Nanobody mutants against Endonuclease III

Target, Endonuclease III: MFADELISCLREMYPGGYSHTCRDPFYMLVSTVLSQRTRDEVTIPATKRLFAVYDTPRKMAEADAEDIQALIRDVGFYRVKARRIVEISRIILQDYGGVVPNSMEELLRLPGVGRKTANCVLGYAYEQDVIAVDTHVHRISNRLGLVKTSGPDETEKELEKVVPKDAWKDVNGLMVLFGQSICRPTSPRCEECRLKAICPRIL

Starting nanobody (numbered sequentially, not by an antibody scheme): QLQLVESGGGLVQAGGSLRLSCTASGSVPPDGWFRQGPGKEREFVANIDEEYGSIYYVDSVKGRFTISRDNAKNTLYLQMNSLKSEDTAVYYCAAFEDEDGDLTFHWGKGTRVTVSS

All structures and binding effects here were computed rather than measured, and may be mistaken.

Note on binder mutant Y52I+D100Q: it was predicted to have far weaker affinity than the starting design, which served as the template. Binder Y52 had rested against E41, I44 and P45 on a target helix, and the backbone of binder D100 had hydrogen-bonded to R23 in a target loop. The mutant could not be placed reliably, so its contacts were unknown. Isoleucine may have covered the helix less well than an aromatic ring, but the effects of the two mutations could not be separated.

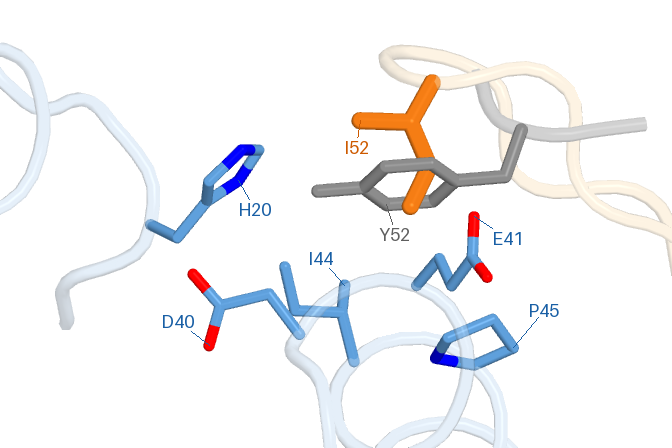
Binder Y52I beside target H20, D40, E41, I44 and P45, with the old side chain in gray, the new one in orange and target residues in blue. Each close-up shows one of several predicted models, with close polar atoms joined by dashes; a bond that most other predictions lack is treated as absent in the text.

The Y52S+Y56D mutant was expected to lose much of its affinity and was not kept. In the template, binder Y56 lay against target R49 and D74 and hydrogen-bonded to the backbone of target A70. No dependable complex emerged once both tyrosines were gone. The short replacements probably buried less surface, and the aspartate may also have been repelled by target D74.

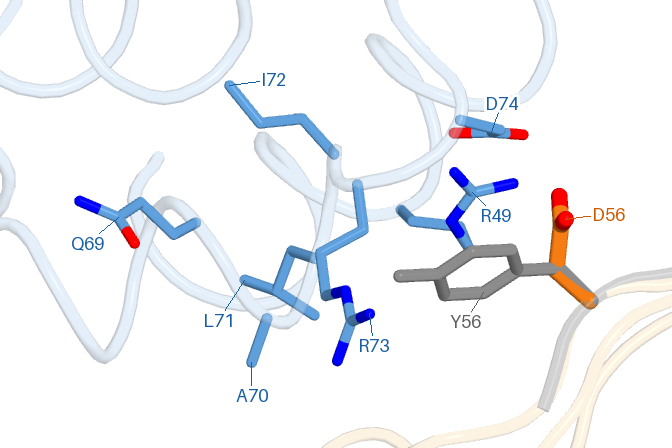
Binder Y56D laid onto the template's pose, near target R49, A70, L71, R73 and D74.

After N47Y+D100Y, the modelled interface was plausibly less stable, and the template stayed as it was. Binder N47 had contacted target R49, while binder D100 had made its backbone bond to target R23. The bulky tyrosines may have been hard to accommodate, although the mutant's position was too uncertain to show a clash at either site.

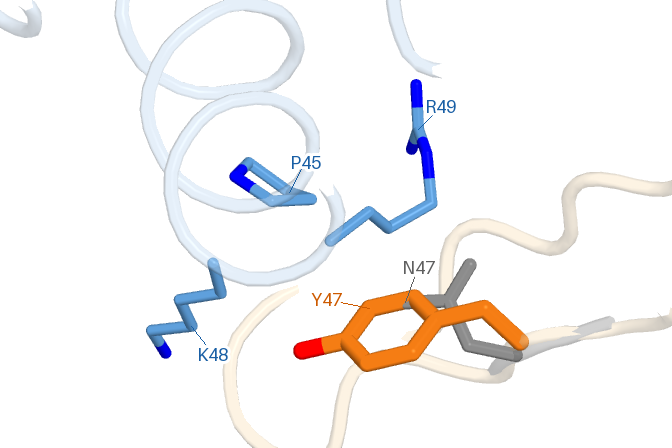
Binder N47Y with target P45, K48 and R49.

As for the D100E+G101W mutant, it was predicted to bind worse and was set aside. Binder G101, next to the hydrogen-bonding backbone of D100, had only grazed target T21, C22 and R23. Glutamate preserved the negative charge, whereas tryptophan put a large ring where there had been no side chain. Either could have disturbed this binder loop, and there was no trustworthy pose to tell which.

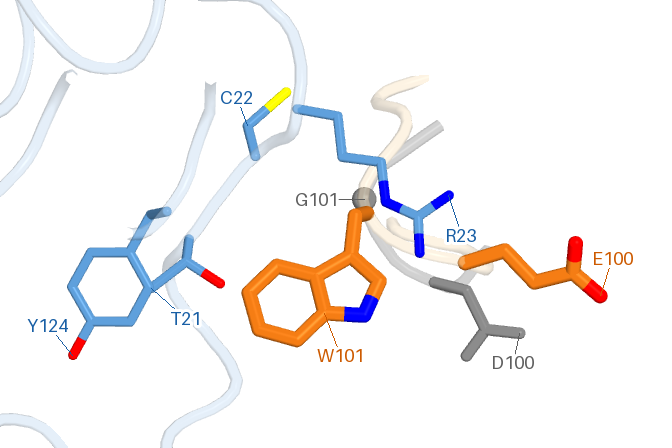
Binder D100E+G101W with target T21, C22, R23 and Y124.

The computed interaction between the target and the D49V+F96E mutant suffered badly, so neither mutation was kept. Both binder positions had faced target K48. D49 formed a salt bridge with it and also touched target P45, and the F96 ring lay against the lysine. The mutant had no well-defined binding mode. Valine could not form a salt bridge, and a glutamate at binder position 96 apparently did not make up for the loss of both the original charge and the ring.

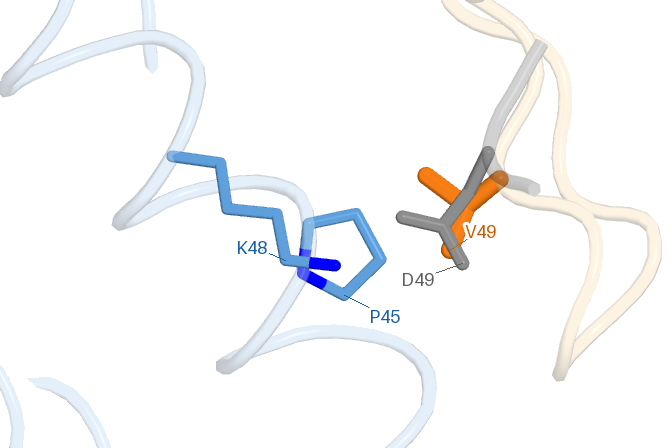
Binder D49V laid onto the template's pose, beside target P45 and K48.

Note on D49F+S54M: it greatly weakened predicted affinity and was dropped. Binder D49 again gave up the carboxylate that paired with target K48, and binder S54 had made only glancing contact with target E41 and P45. The new side chains could not be located with confidence. Larger hydrophobic groups seemed a poor substitute for a charge pair on this polar face of the helix.

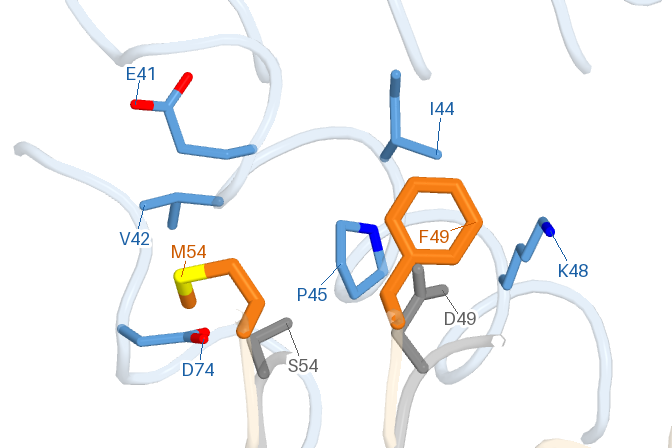
Binder D49F+S54M with target E41, I44, P45 and K48.

The D49W+G101W mutant was expected to lose a great deal of affinity, which left the template unchanged. One tryptophan replaced the binder's salt bridge to target K48, and the other replaced the glycine near target T21 to R23. No reliable pose was obtained. Valine, phenylalanine and tryptophan at binder position 49 had all accompanied large losses, suggesting that the missing charge mattered more than size, though each came with a second mutation.

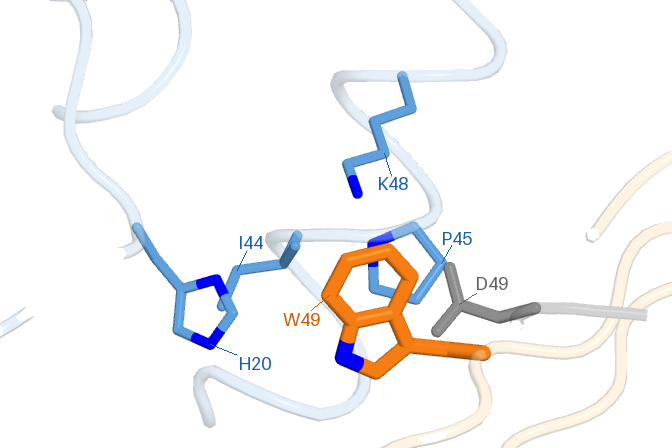
Binder D49W with target H20, I44, P45 and K48.

The modelled interface after N47S+Y52S was plausibly far less stable, and the mutant was not carried forward. Serines shortened both the binder side chain that met target R49 and the one that covered target E41, I44 and P45. The resulting arrangement was unresolved. As in the earlier mutants at binder position 52, loss of the aromatic ring was a likely contributor.

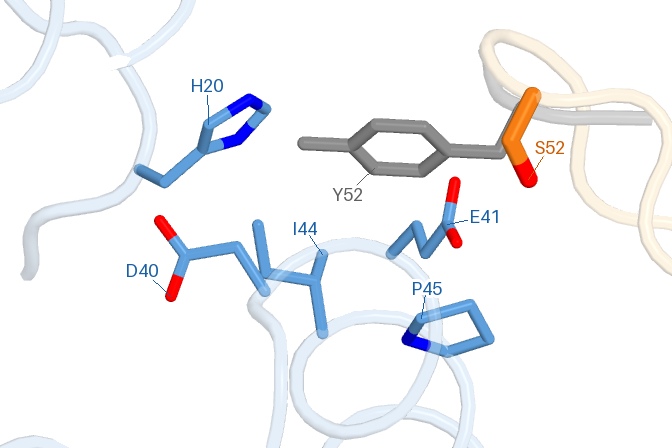
Binder Y52S with target H20, D40, E41, I44 and P45.

As for the N47S+Y52W mutant, it was predicted to bind better and became the template. Binder W52 retained the contacts with target E41, I44 and P45 and extended to H20 and D40, while binder S47 only brushed target R49. This mutant differed from N47S+Y52S solely at position 52, so tryptophan was clearly favored over serine there, presumably because a broad ring could span the helix and the nearby loop histidine. The contribution of N47S itself was not isolated.

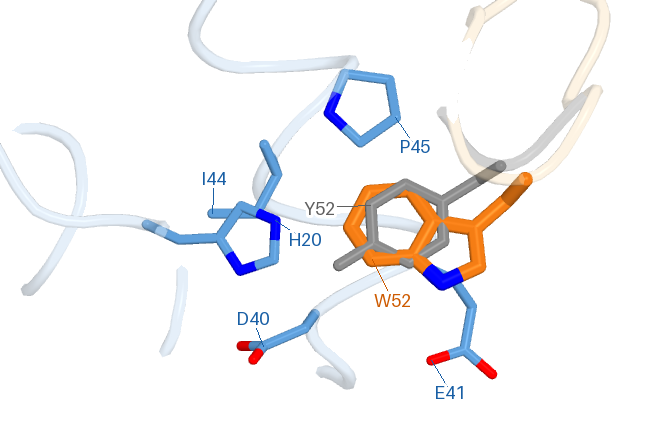
Binder Y52W with target H20, D40, E41, I44 and P45.

The predicted interaction between the target and the W52Y+D102T mutant benefited, giving a new template that differed from the start by N47S+D102T. The restored binder Y52 sat against target H20, D40, E41 and I44 and gained a hydrogen bond to H20, although the contact with P45 lapsed. Binder D102, salt-bridged to target R23 at the start, had scarcely reached it in the outgoing template, and T102 made no consistent contact with the target.

Elsewhere, binder S47, Y56 and F96 picked up contacts with target R49, R73 and Y27, respectively, and the backbones of binder D100 and G101 lost their hydrogen bonds to target R23. The gain may have come from the bond to H20 or from this wider resettling, so it did not establish that tyrosine was preferable to tryptophan.

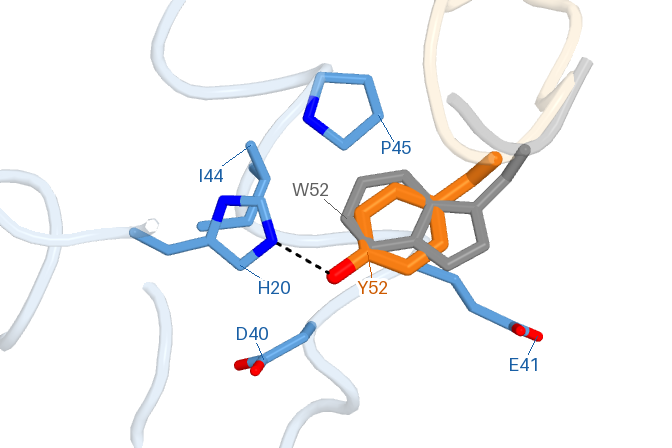
Binder W52Y with target H20, D40, E41, I44 and P45.

Note on Y52T+F96Q: it sharply reduced predicted affinity and was not adopted. Binder Y52 had supplied the hydrogen bond to target H20 and the cover over the helix, and binder F96 had leaned on target Y27 and K48. The mutant did not settle into a credible complex. Threonine was probably too short to do the tyrosine's work, and glutamine lacked the flat nonpolar face that suited a tyrosine ring and a lysine's carbon chain.

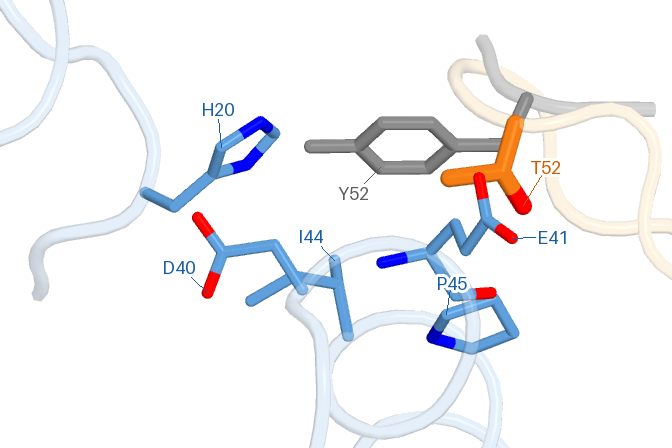
Binder Y52T laid onto the template's pose, near target H20, D40, E41, I44 and P45.

The D100G+L103G mutant was expected to lose affinity heavily, and the template was retained. Binder D100 had lain against target R23 and formed a salt bridge with it, whereas G100 offered only a backbone hydrogen bond. Binder L103 had nestled against target C22, D24 and Y27, whereas G103 hardly reached C22. Binder Y56 also lost its contact with target R73.

Binder Y52 regained target P45, and binder G101 recovered its backbone bond to target R23, but these did not compensate. Removing the leucine probably left a nonpolar patch uncovered, and the added glycines may have made the loop more costly to hold in place.

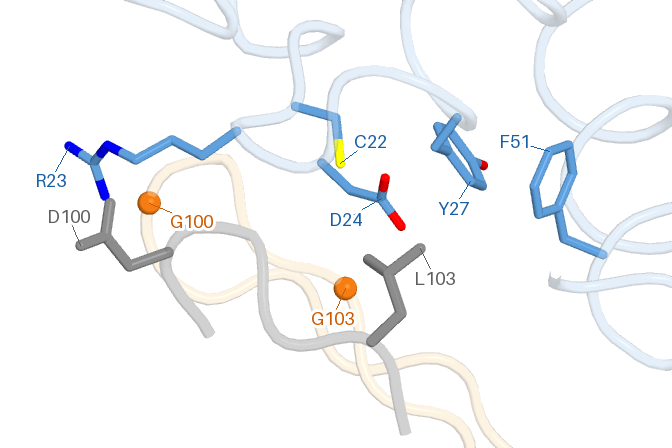
Binder D100G+L103G with target C22, R23, D24, Y27 and F51.

After D100W+F105P, the computed interface was plausibly much less stable, so the mutant was discarded. Tryptophan removed the binder charge that had paired with target R23, and proline removed the ring that had lain against F51 and A52 on the target helix. Proline also restricts the backbone and could have distorted the end of the binder loop. Without a reliable pose, these explanations remained tentative.

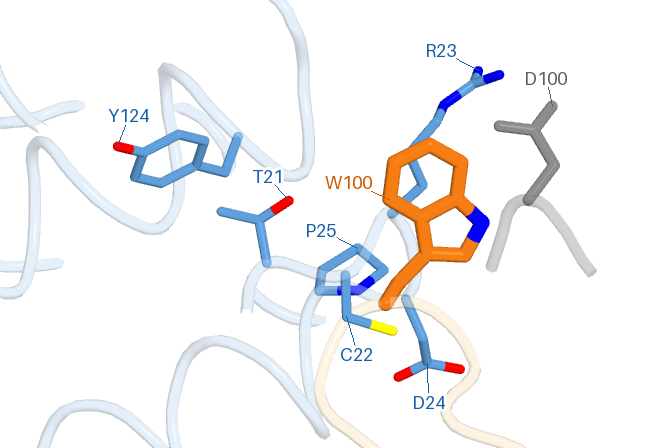
Binder D100W laid onto the template's pose, near target T21, C22, R23 and D24.

As for the F96Q+F105R mutant, it was predicted to bind far worse and was not kept. Between them, the binder phenylalanines had covered target Y27, K48, F51 and A52. Where their replacements would sit was unclear. Polar side chains were probably ill suited to this largely nonpolar surface, and the arginine may have brought a positive charge too close to target K48.

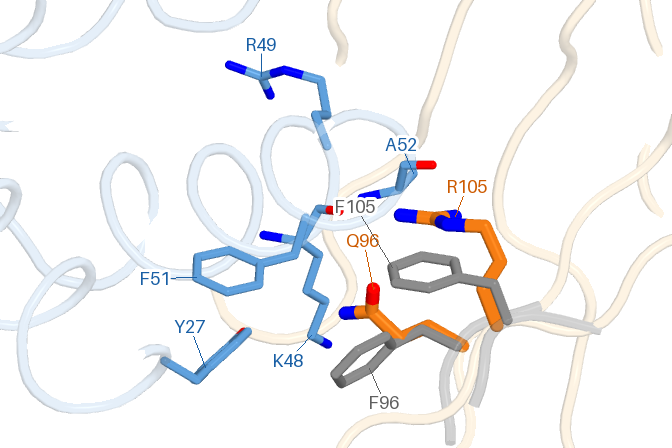
Binder F96Q+F105R laid onto the template's pose, with target Y27, K48, R49, F51 and A52.

The modelled interaction between the target and the D98I+G101K mutant benefited, and both mutations entered the template. Binder D98 had only skimmed target T21 and C22, whereas I98 fitted against C22 and Y27. Binder G101 had been in marginal contact with target C22 to D24, whereas K101 lay along C22 and R23 and made a main-chain hydrogen bond with the R23 backbone.

Binder D100 traded its side-chain contact with target R23 for a backbone hydrogen bond, and binder Y52 again reached target P45. Binder S47 and L103 drew away from target R49 and D24, respectively. Fuller nonpolar coverage around target C22 and Y27 was a plausible reason for the gain, with the lysine likely contributing through its carbon chain, but neither mutation was tested alone.

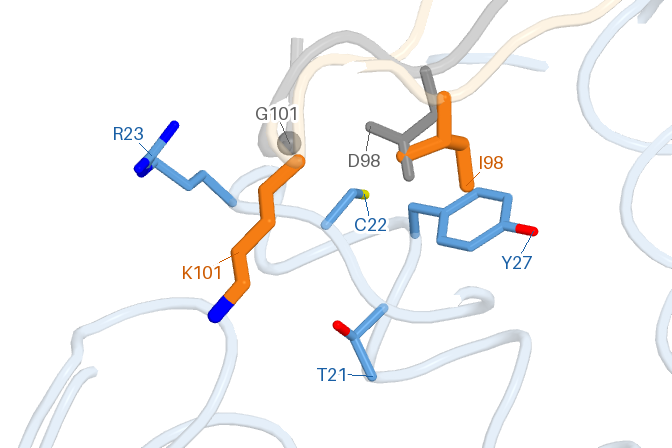
Binder D98I+G101K with target T21, C22, R23 and Y27, the old binder laid onto the new pose.

Note on S54W+D100W: it severely weakened predicted affinity, and the template stood. Binder S54 had hydrogen-bonded to the backbone of target E41, and the backbone of binder D100 to target R23. The mutant's placement was uncertain. Tryptophan was unlikely to reproduce the close approach of a serine hydroxyl, and the added bulk at either site may have held the partners apart.

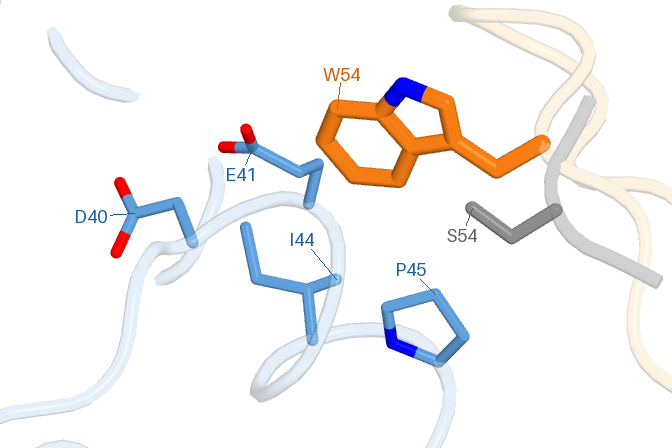
Binder S54W with target D40, E41, I44 and P45.

The best design overall was N47S+D98I+G101K+D102T. It was predicted to bind far better than the start, and its interface was modelled with confidence.

Final nanobody: QLQLVESGGGLVQAGGSLRLSCTASGSVPPDGWFRQGPGKEREFVASIDEEYGSIYYVDSVKGRFTISRDNAKNTLYLQMNSLKSEDTAVYYCAAFEIEDKTLTFHWGKGTRVTVSS

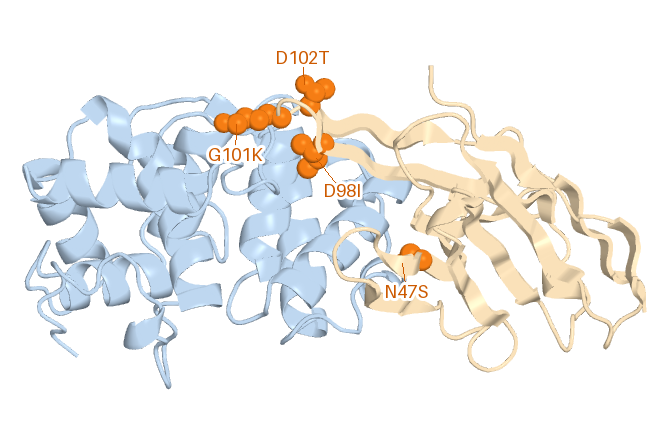
The whole final complex, with the target in pale blue, the binder in pale orange and the side chains that differ from the start as orange spheres.

Along the target helix from D40 to A52, the predictions favored aromatic cover combined with complementary charge. Binder position 52 did best as tyrosine or tryptophan, reaching target H20, D40, E41, I44 and P45, with a small S54 nearby to bond to the E41 backbone. Target K48 was met by acidic binder D49, joined in the final design by D31. Binder F96 covered target Y27 and K48, and binder F34, F105 and W107 gathered around target A52. Toward target A70 to D74, binder Y56 supplied a ring and hydrogen bonds, and binder D59 paired with R73. The roles of binder D31, F34, D59 and W107 rested on modelled contacts alone.

Around target C22, R23 and Y27, the predictions favored aliphatic contact from binder I98, K101 and L103, together with backbone hydrogen bonds to R23, and did not require an acid at binder position 102. They disfavored mutants that removed the binder rings at 52, 56, 96 or 105, made 49 hydrophobic, put glycines at 100 and 103, or placed bulky aromatics at 47, 54, 100 or 101. Every mutant that replaced binder D100 also ranked lower. Because mutations came in pairs, most of these preferences for single positions remained inferences.